# Tuning a nanobody against a YqcC-like protein

The target is a YqcC-like domain-containing protein from Gammaproteobacteria, possibly a single domain of it: MVAVLISQPVPTMTSPQNSQALAQAADCVLAVEQAMRDGGLWHTDVPTPAAMASRTPFCADTLAFTEWLQFIFVPRMRELIETGGPLPSASGIAVMAEAKLTGNSSAENLVIEVLAAFDRLVEREAG

The starting binder is a nanobody (VHH): QVQLVESGGGLVQPGRSLRLSCAASGYNINFLPVAWYRQAPGKQRELVASITPRGSTKYADSVKGRFTISRDNGKNTVYLQMNSLKPEDTAVYYCNVPLLDYWGQGTQVTVSS

Predicted complex (target, then binder):
Amino acid sequence: MVAVLISQPVPTMTSPQNSQALAQAADCVLAVEQAMRDGGLWHTDVPTPAAMASRTPFCADTLAFTEWLQFIFVPRMRELIETGGPLPSASGIAVMAEAKLTGNSSAENLVIEVLAAFDRLVEREAG
Amino acid sequence: QVQLVESGGGLVQPGRSLRLSCAASGYNINFLPVAWYRQAPGKQRELVASITPRGSTKYADSVKGRFTISRDNGKNTVYLQMNSLKPEDTAVYYCNVPLLDYWGQGTQVTVSS
């Protein structure tokens, strides 16, 4: 799971990523950020280093899910994409997004849909 | 849920122009890559044009110089301007959001004398 990648010790790389998969991942990450900014989900305050160092998956004990997306997921994925991969070998972010994003706004729905596309992408590339 | 609705198709003579529209509801598609595909009877669906959120475009060789894909800020709509239409452009044209695999129901374009 990408939550394990971000919130846990750095996972072992599984395979080299092709440029098409990295471009698709970049589209997902950009869409998440832009949807969150457009929908008022993008925070102005940075969480403490202690909150961001949580060992709980998704930092669920210290961060809102939108904080985890903004301050952990987006920057980490951007770094991986910029350095040529690899992408995480498994991801279950959409299930968590559905559980946490319950306001039924168009921005939340788009974030959930894009994260589902991201999960499918990383699962396809890991096979 | 996202709904993509194509419009602007019709019957036109060769050499004429049409403008197709793809209006989205349920999502702001300005942040997503969008593509136009077409499918003639008995043929495989083929990519016609695509546009990224930053405005980069791609075109099939068969339409380069004649077709232009664009988007309208604030209208949640993507356009396909089709100039110098030929009989071989006859097809059902579909709007598509590749990232999410969403498709419209299509609009028929027929180029015939």
């Amino acid at each position: 799971m990408v939550a394990v990648l971000i919130s846990q010790p750095v996972p072992t790389m599984t395979s080299p990523q092709n440029s098409q998969a990295l471009a698709q991942a970049a589209d997902c990450v950009l869409a998440v950020e832009q949807a969150m900014r457009d929908g008022g989900l993008w925070h102005t305050d940075v969480p403490t280093p202690a909150a961001m160092a949580s060992r709980t998956p998704f930092c669920a004990d210290t961060l809102a899910f939108t904080e985890w997306l903004q301050f952990i997921f987006v920057p980490r994925m951007r770094e991986l994409i910029e350095t040529g991969g690899p992408l995480p070998s498994a991801s279950g972010i959409a299930v968590m997004a559905e559980a946490k994003l319950t306001g039924n706004s168009s921005a939340e729905n788009l974030v959930i849909e894009v994260l589902a596309a991201f999960d499918r992408l990383v699962e396809r590339e890991a096979g | 849920q996202v709904q993509l609705v194509e419009s602007g198709g019709g019957l036109v003579q060769p050499g004429r122009s049409l403008r197709l529209s793809c209006a989205a509801s349920g999502y702001n598609i300005n942040f997503l890559p969008v593509a136009w595909y077409r499918q003639a009877p008995g043929k495989q669906r083929e990519l016609v044009a695509s546009i990224t959120p930053r405005g980069s475009t791609k075109y099939a060789d068969s339409v380069k110089g004649r077709f232009t894909i664009s988007r309208d800020n604030g209208k949640n709509t993507v356009y396909l301007q089709m100039n110098s239409l030929k009989p071989e452009d006859t097809a059902v044209y579909y709007c598509n959001v590749p990232l999410l695999d969403y498709w419209g129901q299509g609009t028929q374009v027929t180029v015939s004398s």

The site is helical, with one stretch running from target Gln24 to Gly39 and another from Ser106 to Arg120. Residues are numbered sequentially along each chain, without an antibody numbering scheme. Every structure and binding outcome here is a computer prediction, and none comes from an assay.

Each candidate is built from, and compared with, the best design so far, called the template. The first template is the starting nanobody, which has no reliable placement on the target.

## CDR1 and the helical surface

The first candidate carries G26N, N28M and F31L in CDR1, and predicted binding is much stronger. The nanobody now has a defined position, with its Met28 against target Leu110 and its Leu31 against target Gln34 and Ala35. Binder Asn26 finds no lasting partner. Aliphatic side chains plausibly suit this patch because they cover nonpolar surface without burying polar groups, though no single edit can take the credit. This candidate becomes the template.

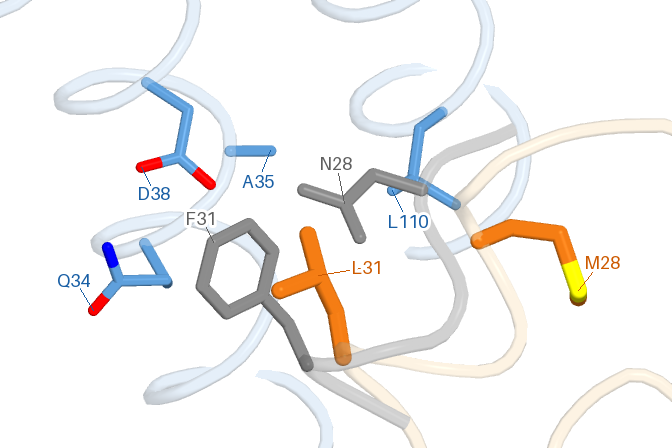
F31L and N28M beside target Gln34, Ala35, Asp38 and Leu110, with old side chains gray, new ones orange and target residues blue. Dashes in these pictures mark polar contacts in a single prediction; some don't hold up in repeat predictions, and the text doesn't count them.

Pairing N26G with P33S gives a candidate that scores below the template. Binder Gly26 only grazes target Asn109, and Ser33 gives up the contact that proline makes with target Asp27. Binder Met28 gains packing against target Asp38, Ser106 and Ala107, to no net benefit. Both edits make the backbone more flexible, which could be a cost. The template stays.

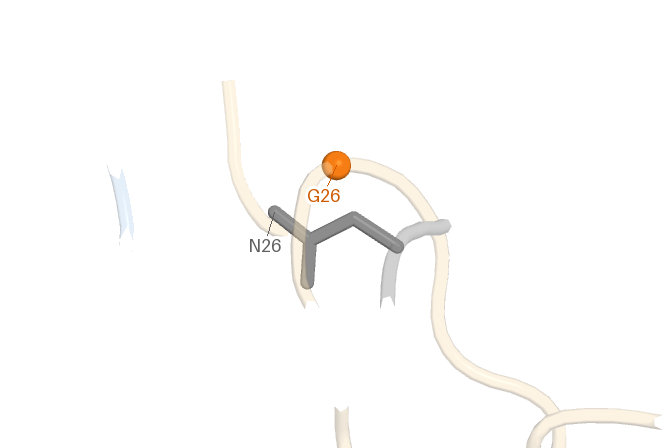
N26G, with the old binder laid onto the new pose and no target residue near enough to draw.

With N30G, L31Y and V34M, predicted binding is far weaker, and the nanobody has no dependable pose. Of the replaced residues, only Leu31 has steady contacts in the template, with target Gln34 and Ala35. Tyrosine may be too bulky for that spot, although the other edits could contribute.

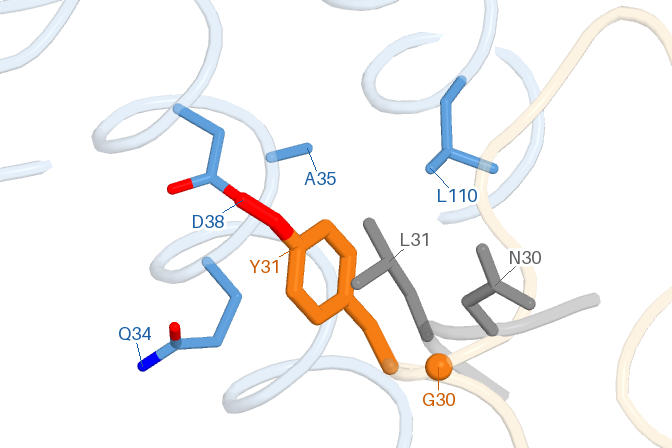
L31Y and N30G, shown with target Gln34, Ala35, Asp38 and Leu110.

The next candidate combines Y27N and L32G in CDR1 with Y102H in CDR3, and it scores far below the template. Binder Tyr27 and Leu32 lightly touch the surface around target Leu110, whereas Asn27 reaches less of it and Gly32 makes no steady contact. His102 keeps tyrosine's hydrogen bond to target Glu113 and also packs against it. However, the pose shifts, pulling binder Met28 off target Leu110 and binder Pro33 off target Asp27. Even light contacts may help to seat a loop.

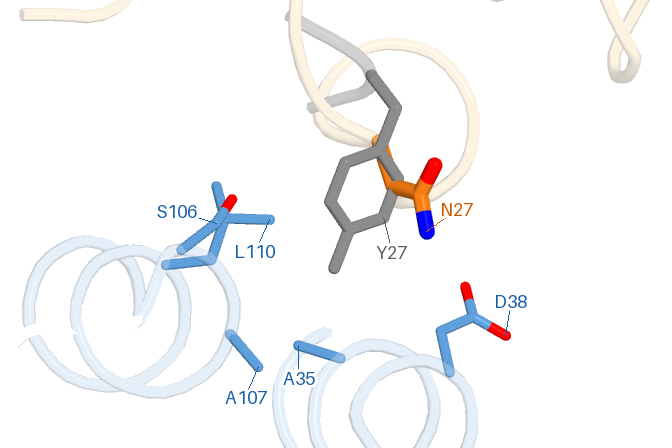
Y27N, shown with target Ala35, Asp38, Ser106, Ala107 and Leu110.

## CDR3 and the CDR1 residues around position 31

L99Y and Y102K, both in CDR3, are together predicted to be very harmful. In the template, binder Leu99 rests on target Gln24, Asp27 and Cys28, while binder Tyr102 hydrogen-bonds to target Glu113. The candidate cannot be placed with confidence. Lysine could in principle pair with the glutamate, so a ring crowding the leucine's space is a plausible cause, but the edits are not tested separately.

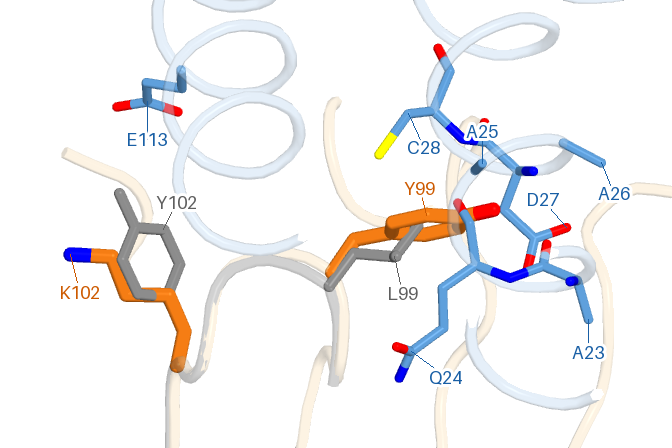
L99Y and Y102K laid onto the template's pose, with target Ala23 through Cys28 and Glu113.

A candidate with L31K, L32I and L100F also scores far below the template, and no convincing pose emerges. All the replaced residues are leucines: binder Leu31 lies on target Gln34 and Ala35, Leu32 brushes target Ala31, Leu110 and Val114, and Leu100 lies on target Glu113 and Val114. The edits introduce a charge, a branch near the backbone and a ring, any of which might disturb the fit.

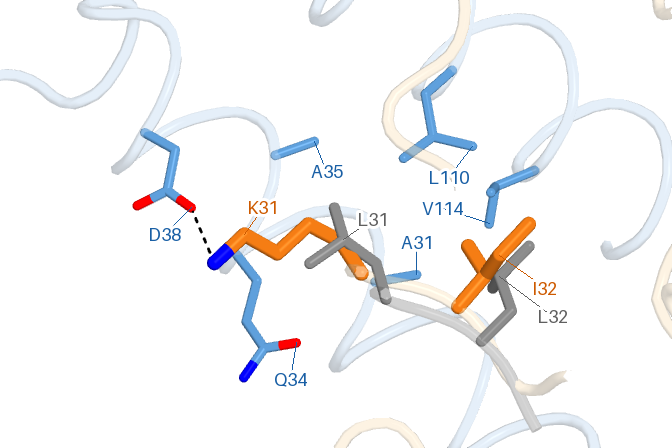
L31K and L32I, shown with target Ala31, Gln34, Ala35, Asp38, Leu110 and Val114.

Next come N30G and Y102R, with which predicted binding is much stronger. Binder Arg102 replaces tyrosine's hydrogen bond to target Glu113 with a salt bridge, adding attraction between opposite charges. Binder Val2 gains a backbone hydrogen bond to the same glutamate, and binder Asn26 now packs on target Ser106 and hydrogen-bonds to its backbone. Binder Met28 leaves target Leu110, and binder Pro33 loosens from target Asp27.

The salt bridge is the most direct explanation, since position 30 has no steady contact before or after, but glycine could help by letting CDR1 bend differently. Both edits enter the template.

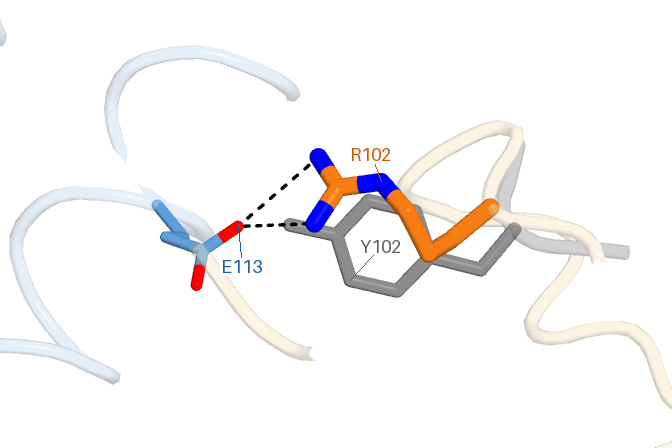
Y102R, shown with target Glu113.

P33S together with V34M is predicted to be helpful. Binder Pro33 only skims target Asp27, and neither Ser33 nor either residue at 34 touches the target steadily, so the contacts do not explain the gain. This candidate becomes the template. Its edits, like N30G, have already appeared in candidates that scored lower, which shows why an edit should not be judged from one combination.

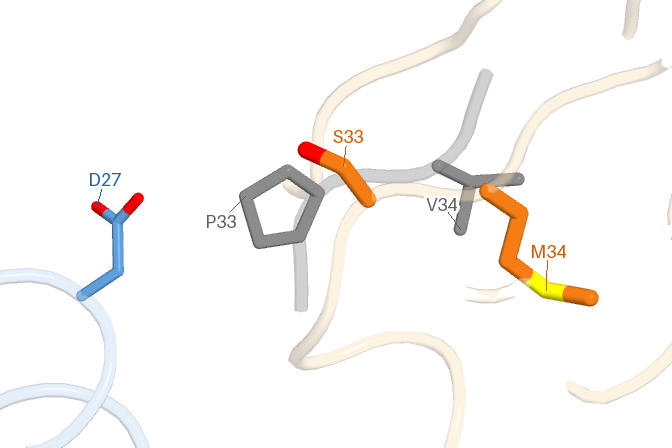
P33S and V34M, shown with target Asp27.

For L31K with L99V, predicted binding is much weaker. Binder Leu31, which by now covers target Gln34, Ala35 and Leu110, gives way to a lysine that packs against target Asp38 and forms a salt bridge with it. Binder Val99 retains leucine's contacts with target Asp27 and Cys28, and binder Gln1 gains a backbone hydrogen bond to target Glu113. An exposed ion pair may be poor compensation for lost nonpolar packing, though the shorter valine could also matter. The template is unchanged.

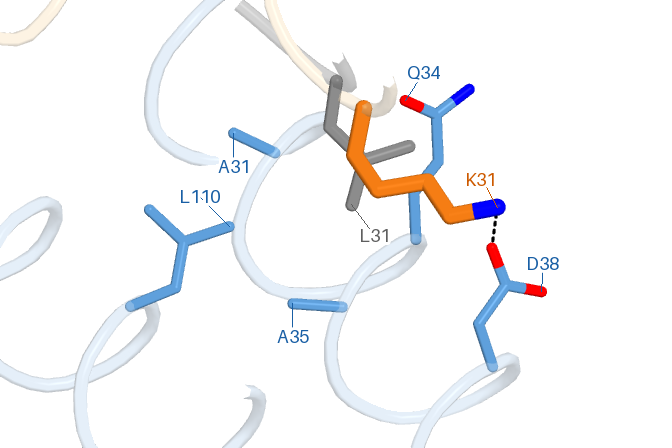
L31K, shown with target Ala31, Gln34, Ala35, Asp38 and Leu110.

## The surfaces around target Ser106 and Val114

The candidate carrying N26R and M28S scores far below the template. Binder Arg26 merely brushes target Ser106 and Asn109, without asparagine's hydrogen bond. Ser28 makes a backbone hydrogen bond to target Ser106 but is too short to replace Met28, which in this template spans target Ala35, Asp38, Ser106 and Ala107.

Binder Tyr27 settles on target Asn109, Leu110 and Glu113, while binder Val2 loses its bond to Glu113 and binder Leu32 leaves target Val114. The loop appears to be reseated less favorably.

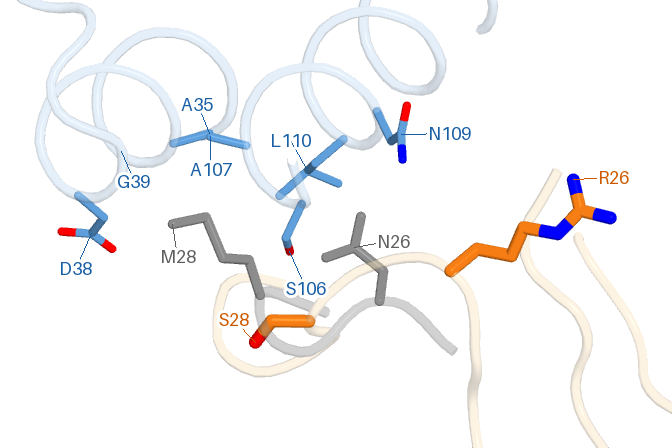
M28S and N26R, shown with target Ala35, Asp38, Gly39, Ser106, Ala107, Asn109 and Leu110.

Combining M28D, L99H and L100Y is predicted to be very harmful, and leaves the pose uncertain. Aspartate puts a negative charge where binder Met28 meets target Asp38, inviting repulsion. Rings replace binder Leu99, on target Asp27 and Cys28, and binder Leu100, which packs on target Glu113 and Val114 and makes a backbone hydrogen bond to Arg120. Any of these changes could be responsible.

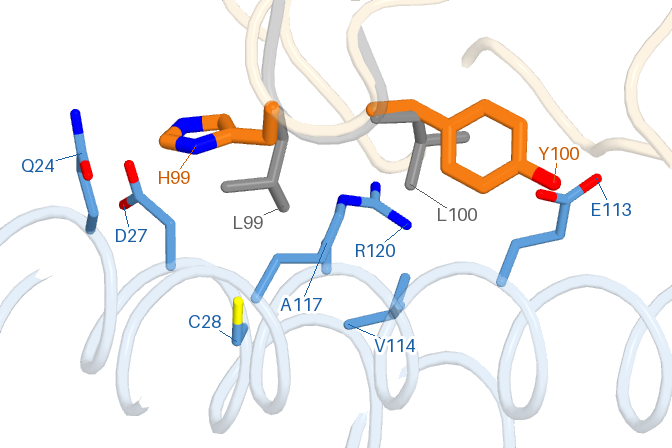
L99H and L100Y laid onto the template's pose, with target Gln24, Asp27, Cys28, Glu113, Val114, Ala117 and Arg120.

L32E and L100V make predicted binding far weaker, again without a trustworthy pose. In the template, both binder leucines press on target Val114. Glutamate brings a charge to that nonpolar spot and valine has less reach, so the pair probably undoes a shared hydrophobic contact.

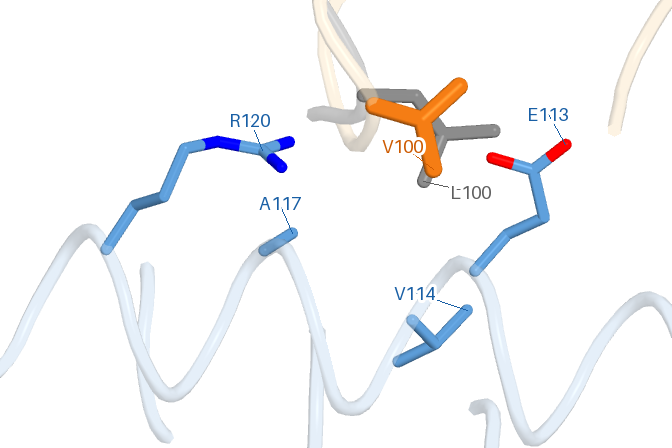
L100V laid onto the template's pose, with target Glu113, Val114, Ala117 and Arg120.

N26G, M28N and R102Y restore the starting residues at those positions, and the candidate scores far below the template. Like the starting design, it has no reliable placement. The edits remove the side chains that hydrogen-bond to target Ser106, pack between target Ala35 and Ala107, and pair with target Glu113. The other accepted edits appear unable to hold the interface without this group.

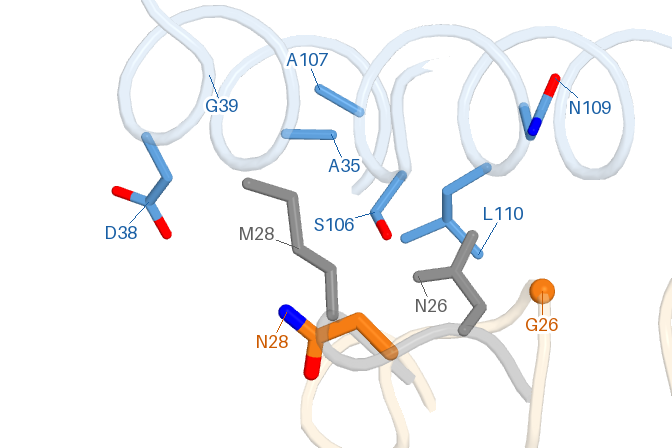
M28N and N26G laid onto the template's pose, with target Ala35, Asp38, Gly39, Ser106, Ala107, Asn109 and Leu110.

With M28I and L32V, predicted binding is much weaker. Binder Ile28 packs on target Leu110 instead of methionine's broad patch, and binder Val32 only grazes target Ala31, leaving Val114. Binder Leu31 also loses target Leu110. Both new residues are hydrophobic, but they are shorter and branch close to the backbone, which suggests that reach and shape matter as well.

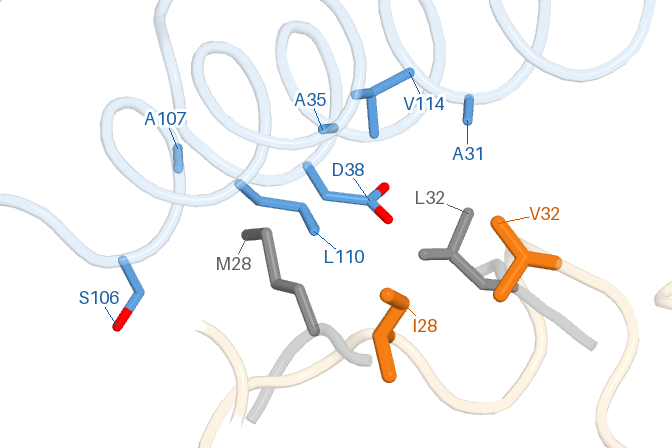
M28I and L32V, shown with target Ala31, Ala35, Asp38, Ser106, Ala107, Leu110 and Val114.

The pair N26L and R102N is predicted to be very harmful. Binder Leu26 packs on target Ser106, Asn109 and Leu110, but its side chain cannot hydrogen-bond. Asn102, short and neutral, loses the salt bridge to target Glu113.

The backbone bond to Glu113 passes from binder Val2 to Gln1, binder Met28 gains one to target Ser106, and binder Leu32 reaches target Leu110. These additions seemingly cannot replace the specific polar pairings that are lost.

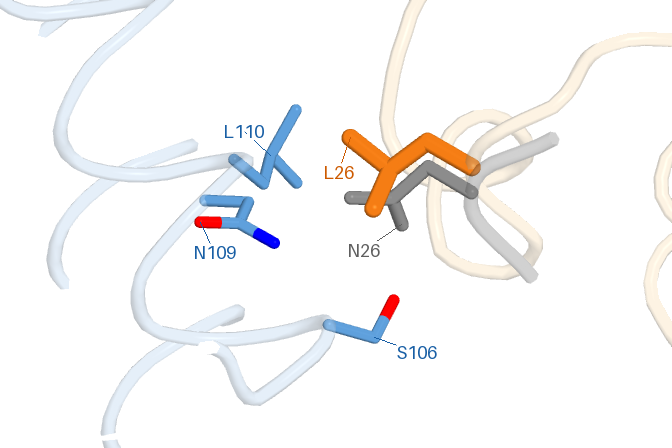
N26L, shown with target Ser106, Asn109 and Leu110.

A candidate with Y27F, I29H and L32P scores far below the template and cannot be positioned confidently. Binder Tyr27 and Ile29 make only glancing contact with target Ser106 and Leu110, respectively, while Leu32 packs on target Val114. Proline may sacrifice that packing and constrain the loop. Histidine could also upset the loop's own structure, since position 29 often points inward in nanobodies.

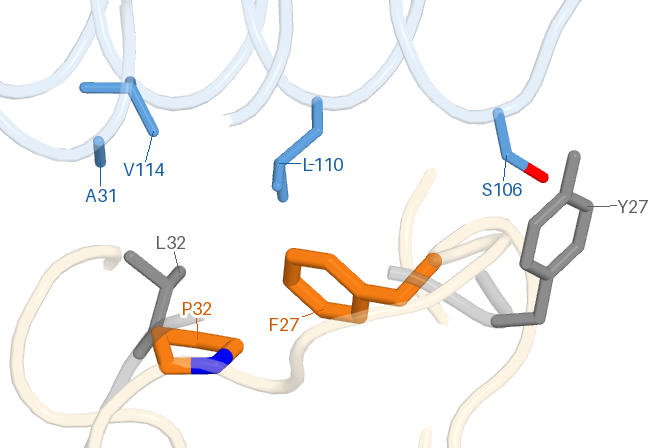
L32P and Y27F laid onto the template's pose, with target Ala31, Ser106, Leu110 and Val114.

When L31P is paired with L100P, predicted binding is far weaker. Binder Pro31 keeps leucine's partners and adds target Ala31. Pro100 still touches target Glu113 but loses Val114 and the backbone hydrogen bond to Arg120.

Binder Asn26 trades its hold on target Ser106 for a backbone bond to Asn109, binder Tyr27 packs on target Asn109 and Leu110, and binder Val2 loses its bond to target Glu113. Proline's restricted backbone may be shifting contacts well beyond the edited positions.

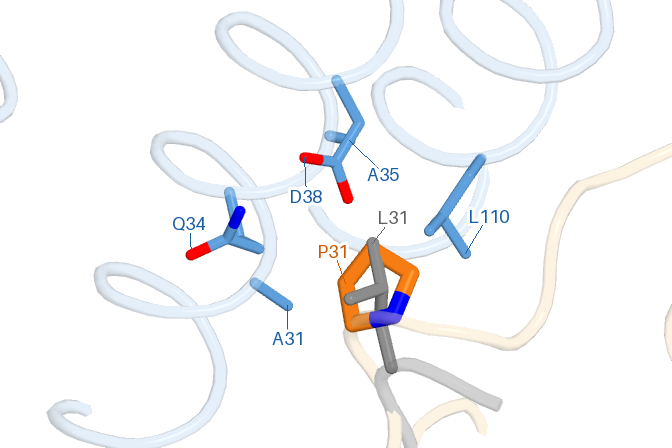
L31P, shown with target Ala31, Gln34, Ala35, Asp38 and Leu110.

I29L with L100F scores far below the template, with no credible pose. The first edit reshapes a binder residue that scarcely meets target Leu110. The second puts a rigid ring where binder Leu100 fits against target Glu113 and Val114. Crowding there would agree with the other aromatic edits at 100, though I29L may contribute.

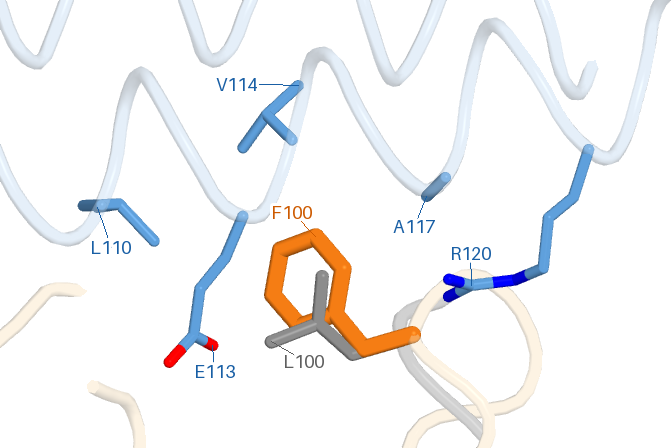
L100F, shown with target Leu110, Glu113, Val114, Ala117 and Arg120.

## The whole interface

The best design is the template established by P33S and V34M, which also carries G26N, N28M, N30G, F31L and Y102R. Its predicted binding is much stronger than that of the starting nanobody, and its interface is modelled with confidence.

Its sequence is: QVQLVESGGGLVQPGRSLRLSCAASNYMIGLLSMAWYRQAPGKQRELVASITPRGSTKYADSVKGRFTISRDNGKNTVYLQMNSLKPEDTAVYYCNVPLLDRWGQGTQVTVSS

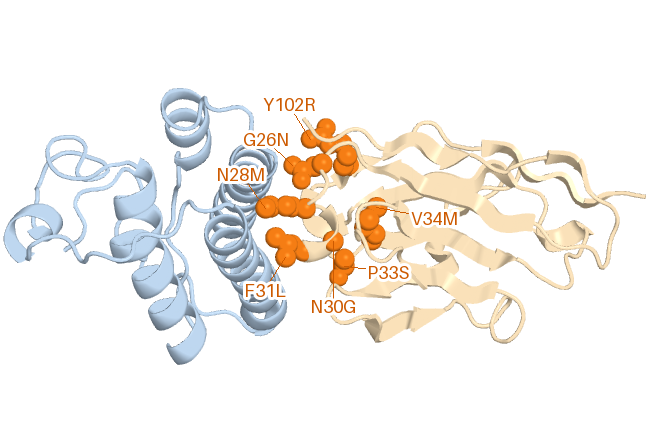
The final complex, with the target pale blue, the binder pale orange and side chains that differ from the start as orange spheres.

The predictions favor an aliphatic contact surface supplied by CDR1 and CDR3. Binder position 28 suits a long, flexible methionine across target Ala35, Asp38, Ser106 and Ala107. Leucine is favored at 31 against target Gln34, Ala35 and Leu110, at 32 against target Val114, at 99 against target Asp27 and Cys28, and at 100 against target Glu113 and Val114.

Around that surface, they favor specific polar partners. Binder Asn26 hydrogen-bonds to the backbone of target Ser106, and the backbone of binder Leu100 bonds to target Arg120. Binder Arg102 forms a salt bridge with target Glu113, which also receives packing from framework Gln1 and Val2 and a backbone hydrogen bond from Val2. Binder Gly30, Ser33 and Met34 are retained without steady contacts, so any benefit from them is probably indirect.

Because every candidate changes several residues, these preferences are inferences from combinations. On that evidence, the predictions favor keeping Asn26 and Arg102, and avoiding aromatic rings at 31, 99 and 100, charges at 28, 31 and 32, and shorter side chains or proline in place of the packing methionine and leucines.